Minibinder interface review: RnpM

The binder covers a patch of RnpM, the RNase P modulator from Pseudoramibacter alactolyticus, that is made of short strands, their neighboring loops, the end of a helix and the C-terminal tail of the sequence shown. This surface mixes exposed hydrophobic side chains with amides and charges of both signs. The binder is an 88-residue protein with three helices. All structures and binding effects here are computed, not measured, and may be mistaken.

Target sequence: MMKKIPMRTCIACKEKQPKKDLIRIVYNETEGLTYDLTGKKNGRGAYICQNLQCLDKLKKETIQSALKQSIGNEAFDQLIVALRKEIQPM

Starting binder: SEKERLERIVNILKEEALKALEEAEKYGLSKEVERVKNRLNFRFSSAKRALELGELDDVKDIIKVIIDAIKEVRSITAERIKELKALQ

Computed backbone of the complex, before any changes:
């Protein structure tokens, strides 16, 4: 029996990866545009690889399409800054 | 305090993760562990942020993910060592 692992598509590189190897991005009214460390945040999820190559390719319009939500430039820039800090090497 | 205890645990796990990754790289497994290394980097950064925010239940959940990821790296290395011993 083949192992069943939850798979999601990275919105930047468009490749399918195990969900545990992706960062979940969400939008909700309480927190606005944020990333979700535990999978517990409410809202539609969009996923991106845990590397800078995919982060650097990510465009605001891609997130807006994936989340079906208008995203302001400042919110997008703050998300990118936050994610860049989270992806840094140990 | 609980926060200080969790900080010490995260620091211990960071040392363990670095050692596990270093061993895998010594056996030429850098490509095989690349995704787990990225996951470890992300989860350690996430734990640091959760600690700074006082979100201690999130820290506990992240620690579990880190422990499993370290085990995954060690398993990859152990399998390579087993393969090398079979060639002797």

In the starting model, binder helix 2 lies along the patch, with R35 and R39 near target D21, F42 against target I23 and L37, and S45, S46 and R49 around target E86. Helix 1 touches target M90, and helix 3 forms salt bridges with target K20 and K40. Residues belong to the binder unless marked as the target's. Each step makes one or more swaps in the incumbent, the best design so far, and is judged against it.

Step 1. Should S46→N be adopted, the target is predicted to be held more weakly. S46, on helix 2, packs against target L37 and shares a backbone hydrogen bond with target E86. The asparagine variant has no reliable pose, so its contacts cannot be read. The larger amide may be hard to accommodate in this particular design, but that is conjecture. The starting design remains the incumbent.

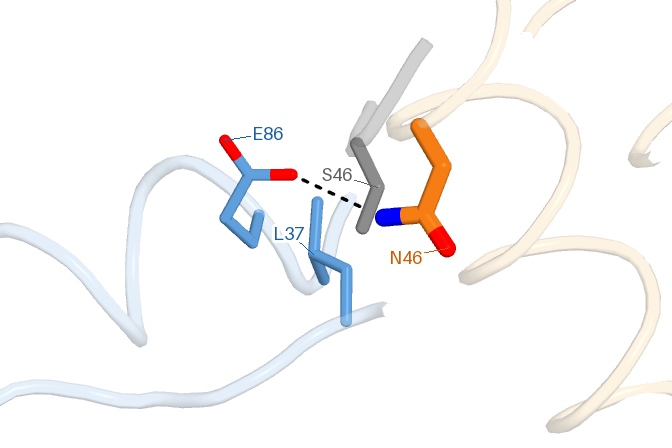
S46→N beside target L37 and E86, with the old side chain in gray, the new one in orange and target residues in blue. Throughout, dashed lines are the polar contacts of just the one model drawn; the text follows the consensus of the predictions, so the two can differ.

Step 2. Should the binder carry F44→H, its computed affinity for the target rises. Both rings rest against target M90 from helix 2, but with histidine in place, A17 and L40 also reach that methionine. A plausible reading is that the smaller, more polar ring lets the target's tail settle closer between helices 1 and 2. The H44 design becomes the incumbent.

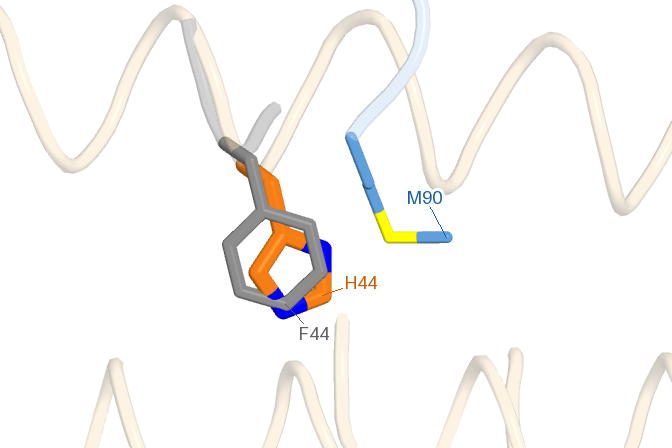
F44→H next to target M90.

Step 3. Upon K82→A, the complex is expected to form about as readily as before. Position 82 lies toward the far end of helix 3, and neither lysine nor alanine makes a lasting contact with the target. Alanine suits a helix, and the lost charge seems to matter little this far from the interface. The swap is not kept.

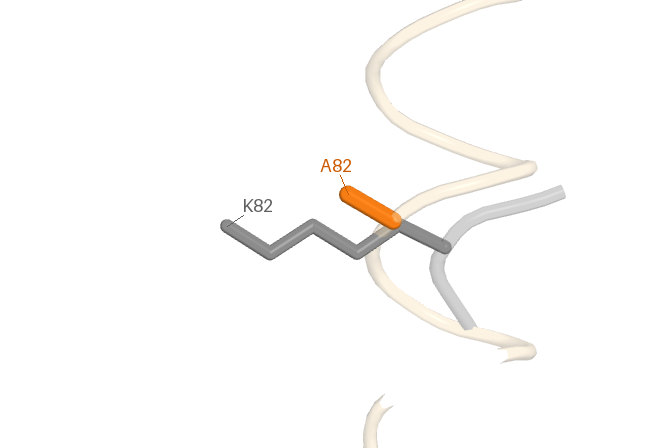
K82→A, with no target residue near enough to be drawn.

Step 4. The R35→K variant shows poorer predicted binding. R35, on helix 2, hydrogen bonds to target Q17 and lies against both Q17 and target D21. Lysine retains the charge and the hydrogen bond but gives up the packing. This suggests that the reach and broad, flat guanidinium group of arginine matter beyond its charge. R35 stays.

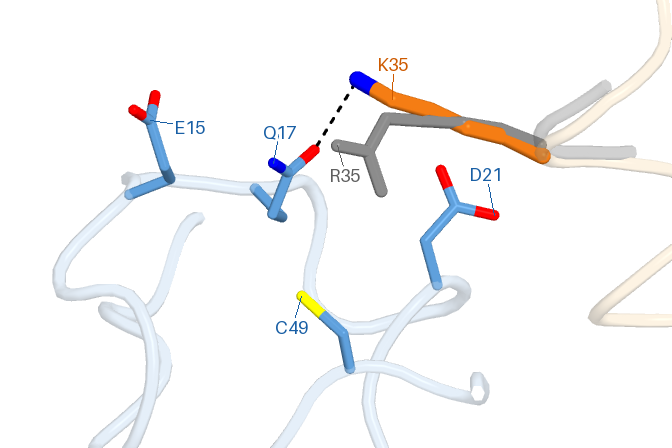
R35→K among target E15, Q17, D21 and C49.

Step 5. Should F42→N + S45→D + R49→K + E72→L be adopted, the modelled hold on the target becomes far weaker. In the incumbent, F42 packs against target I23, L37, Q50 and E86. S45 hydrogen bonds to the backbone of target E86, R49 only grazes target Y35 and E86, and E72 pairs with target K20. The variant cannot be placed with confidence. It removes a large hydrophobic side chain, puts an acid beside an acid and takes away a salt-bridge partner. Any of these could hurt, and the step cannot separate them. The incumbent stands.

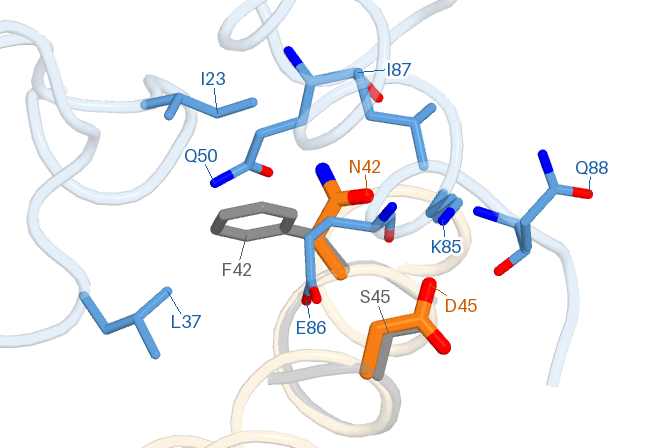
F42→N and S45→D, overlaid on the earlier design's pose, near target I23, L37, Q50 and E86.

Step 6. Should the binder carry R39→K, its predicted affinity falls steeply. R39, on helix 2, forms a salt bridge with target D21 while packing against target K20, despite their like charges. The lysine variant yields no dependable pose. Positive charge alone is evidently insufficient in the model. Arginine spreads its charge over a plane and offers more hydrogen-bond donors, which may let it engage an aspartate with a lysine so close by. R39 is retained.

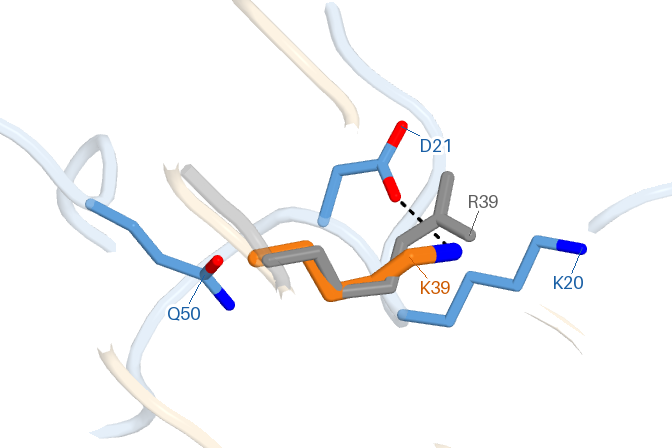
R39→K with target K20, D21 and Q50.

Step 7. Upon S46→N, now made alongside H44, the complex is predicted to form about as readily as the incumbent's. This time there is a pose to inspect: N46 packs against target L37 and hydrogen bonds to target E86, much as serine does. Elsewhere, the salt bridge from D61 to target K40 disappears. The contrast with step 1 suggests that the effect of this swap depends on the surrounding design. With nothing gained, the incumbent keeps S46.

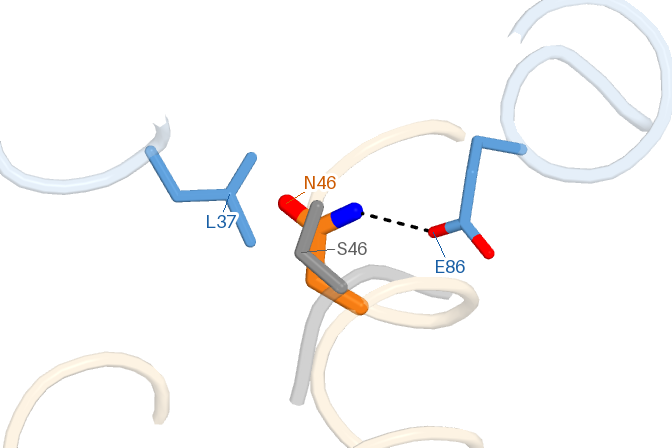
S46→N in the H44 design, beside target L37 and E86.

Step 8. The R43→N variant shows better predicted binding. R43, on helix 2, donates a hydrogen bond to the backbone of target L37, whereas asparagine merely brushes target Q50. The contacts do not explain the gain. Removing a long, flexible cation from a patch that already holds lysines might outweigh the lost bond. N43 joins H44 in the new incumbent.

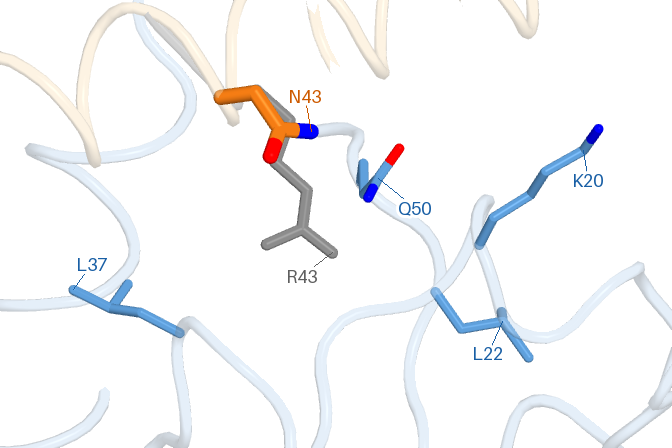
R43→N near target K20, L22, L37 and Q50.

Step 9. Should N38→D be adopted, the target is expected to be held more weakly. Both side chains pack against target Q50 from helix 2, so the contacts leave the decline unexplained. The two are nearly the same shape, which points to chemistry: a carboxylate costs more to shield from water than an amide, and gains no salt bridge here in return. N38 stays.

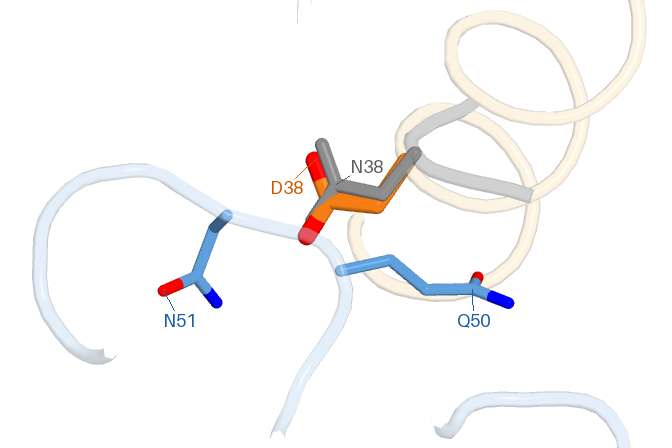
N38→D beside target Q50 and N51.

Step 10. Should the binder carry F42→I, its computed affinity drops sharply. Isoleucine touches the same target residues as phenylalanine: I23, L37, Q50 and E86. However, S46 loses its packing on target L37, and D58 loses its packing on target T38. A shorter, branched side chain probably fills this site less well than the ring and alters how the binder sits. The same reasoning fits step 5, where N42 is smaller and also polar. F42 is retained.

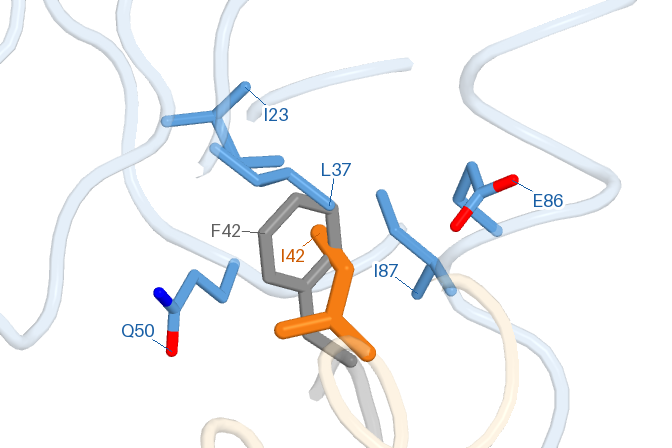
F42→I among target I23, L37, Q50, E86 and I87.

Step 11. Upon K14→E + E55→N + V65→D + A69→D, the complex is predicted to form much less readily. K14, on helix 1, packs against target M90, while glutamate hardly reaches it. Positions 55, in a loop, and 65 and 69, in helix 3, have no lasting target contact before or after. R39 gains packing on target D21, to no net benefit. Aspartates in place of small nonpolar residues could destabilize helix 3, so the loss cannot be assigned to E14 alone. None of the swaps is kept.

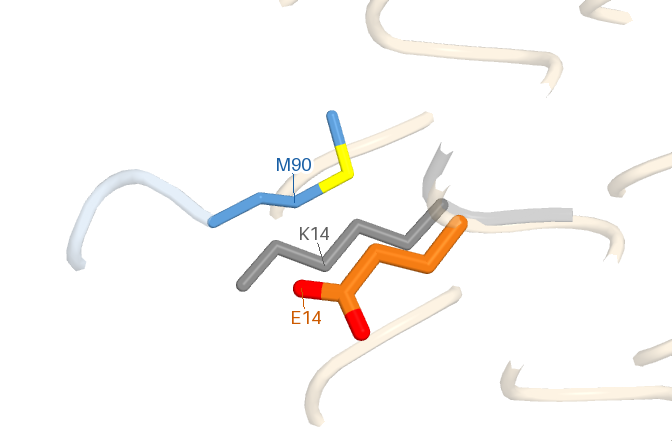
K14→E next to target M90.

Step 12. The R39→Y + L40→I + R49→K + D58→S variant shows far poorer predicted binding. In the incumbent, R39 pairs with target D21, L40 packs on target M90, R49 lightly touches target Y35 and E86, and D58 rests on target T38. No trustworthy pose emerges for the variant. Given step 6, the loss of R39 is a likely contributor, since tyrosine cannot form its salt bridge, but the other swaps may share the blame. The incumbent is unchanged.

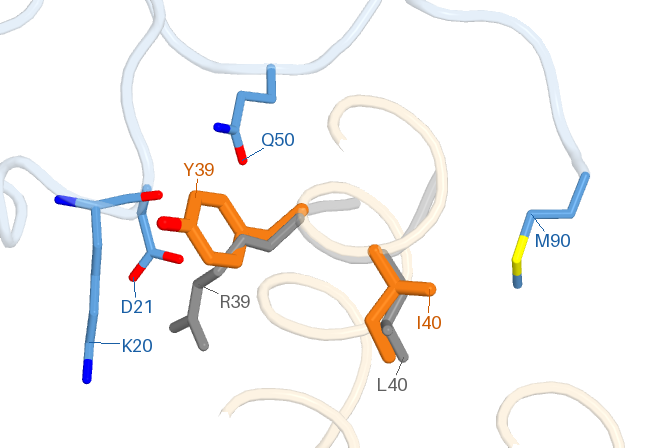
R39→Y and L40→I, overlaid on the earlier design's pose, with target K20, D21, Q50 and M90.

Step 13. Should R35→V be adopted, the modelled hold on the target weakens. In this incumbent R35 packs against target Q17 and D21, and the short valine keeps only D21. Lysine in step 4 keeps only a hydrogen bond to target Q17. Together the variants suggest that the position rewards a side chain able to lie across both target residues. R35 stays.

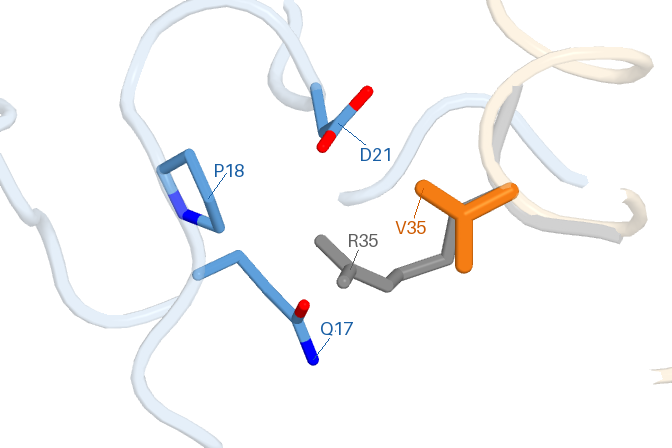
R35→V near target Q17, P18 and D21.

Step 14. Should the binder carry K14→R, its expected affinity falls a long way. Arginine still packs on target M90, but the neighbors rearrange: N41 gains contact with that methionine and A17 loses it. These modest shifts do not account for so large a decline. The seating of the target's tail may be sensitive to the shape of residue 14, which would also be compatible with step 11. K14 is retained.

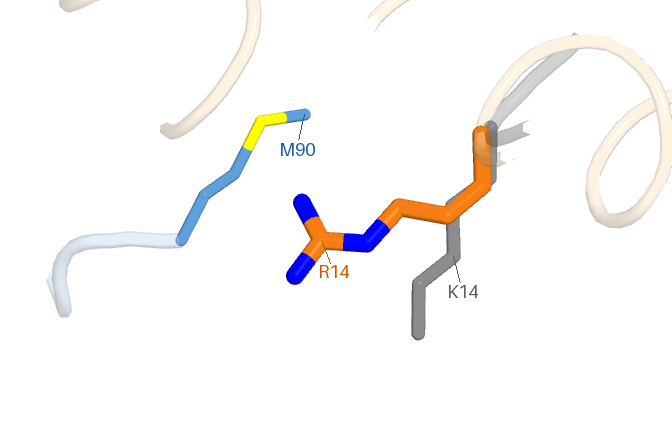
K14→R next to target M90.

Step 15. Upon R39→Q, the complex is computed to form far less readily. R39 has its salt bridge to target D21, its packing on target K20 and a backbone hydrogen bond to target Q50, while the glutamine variant has no well-defined pose. Glutamine removes the like-charge pairing with target K20 but also the salt bridge. With lysine and the tyrosine-containing variant faring similarly, the site appears to need arginine's combination of charge and shape. R39 stays.

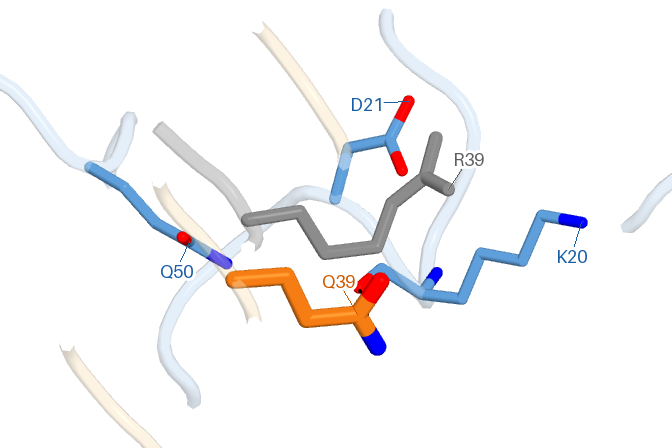
R39→Q with target K20, D21 and Q50.

Step 16. The E15→S + H44→F + S46→A + A50→D variant shows much poorer predicted binding. Position 15, on helix 1, stays clear of the target. A46 preserves the packing on target L37 and the backbone hydrogen bond to target E86. F44 still touches target M90, but A17 no longer does, undoing a gain from step 2. D50 brings a charge to the edge of hydrophobic target L37, and D58 leaves target T38. The restored phenylalanine and the aspartate are both plausible causes, though neither is isolated here. The incumbent stands.

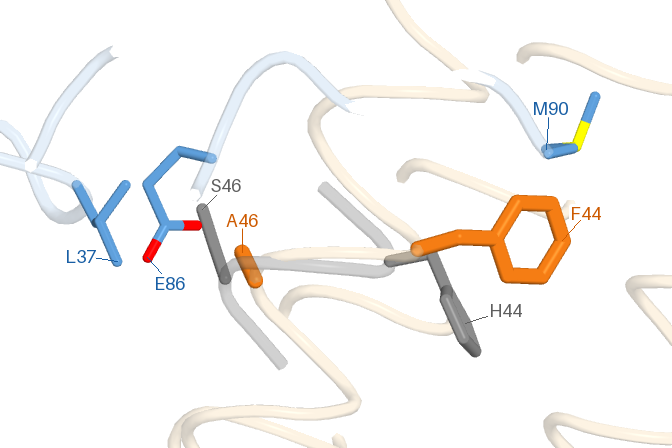
S46→A and H44→F with target L37, E86 and M90.

Step 17. Should E15→S + S46→N + A50→L + K82→A be adopted, the target is predicted to be held more tightly. L50, on helix 2, packs against target L37, which alanine does not reach. N46 keeps serine's contacts and adds a hydrogen bond to target Y35 and packing on target E86. S15 and A82 remain away from the target. Elsewhere, R39 gains a hydrogen bond to the backbone of target K20 and N41 packs on target Q88, while D58 loses target T38. Since N46 and A82 bring no gain alone, leucine meeting leucine is an appealing explanation, but only the combination is tested. All four swaps enter the incumbent.

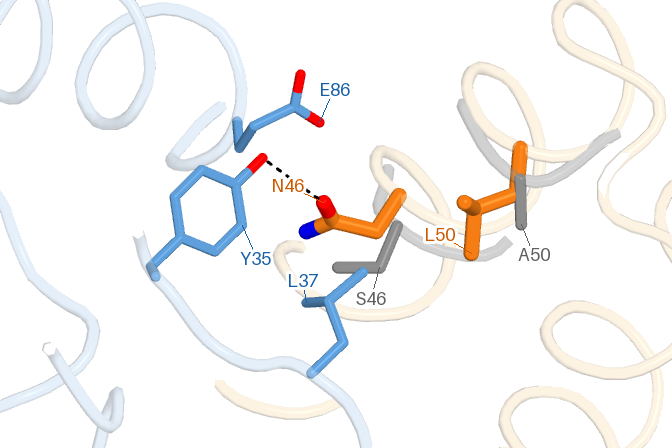
S46→N and A50→L with target Y35, L37 and E86.

The design from step 17 is the best overall. It differs from the start by E15→S + R43→N + F44→H + S46→N + A50→L + K82→A, is predicted to bind far better, and has a confidently modelled interface.

Final binder: SEKERLERIVNILKSEALKALEEAEKYGLSKEVERVKNRLNFNHSNAKRLLELGELDDVKDIIKVIIDAIKEVRSITAERIAELKALQ

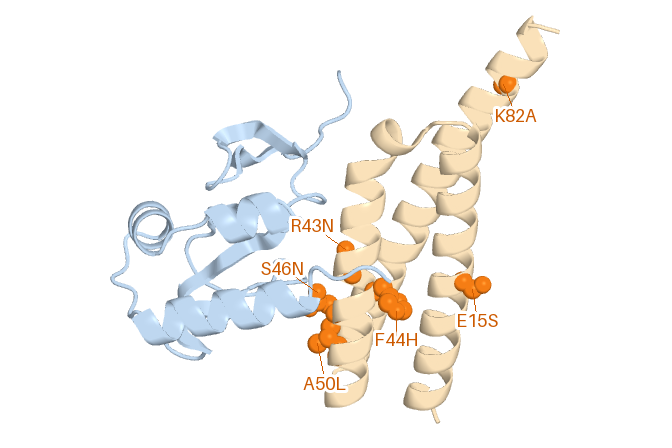
The final complex, with the target in pale blue, the binder in pale orange and side chains that differ from the start as orange spheres.

For this target, the predictions favor an interface carried by helix 2. The clearest preferences are for arginine at binder position 39, against target K20 and D21, and phenylalanine at 42, over target I23 and L37. Arginine is also preferred at 35, spanning target Q17 and D21, as is asparagine at both 38 and 43. Around target M90, the models favor lysine at 14 and histidine at 44, with A17, L18 and L40 completing the packing.

The best model also has polar S45, N46 and R49 around target E86 and Y35, hydrophobic L50 on target L37, and acidic D61 and E72 facing target K40 and K20. None of these is shown to help on its own.

The predictions argue against exchanging lysine and arginine at 14, 35 or 39, replacing the ring at 42 with a smaller side chain, and putting an acid at 38. Aspartates at 45, 50, 65 and 69 are also suspect, although they appear only in combined swaps.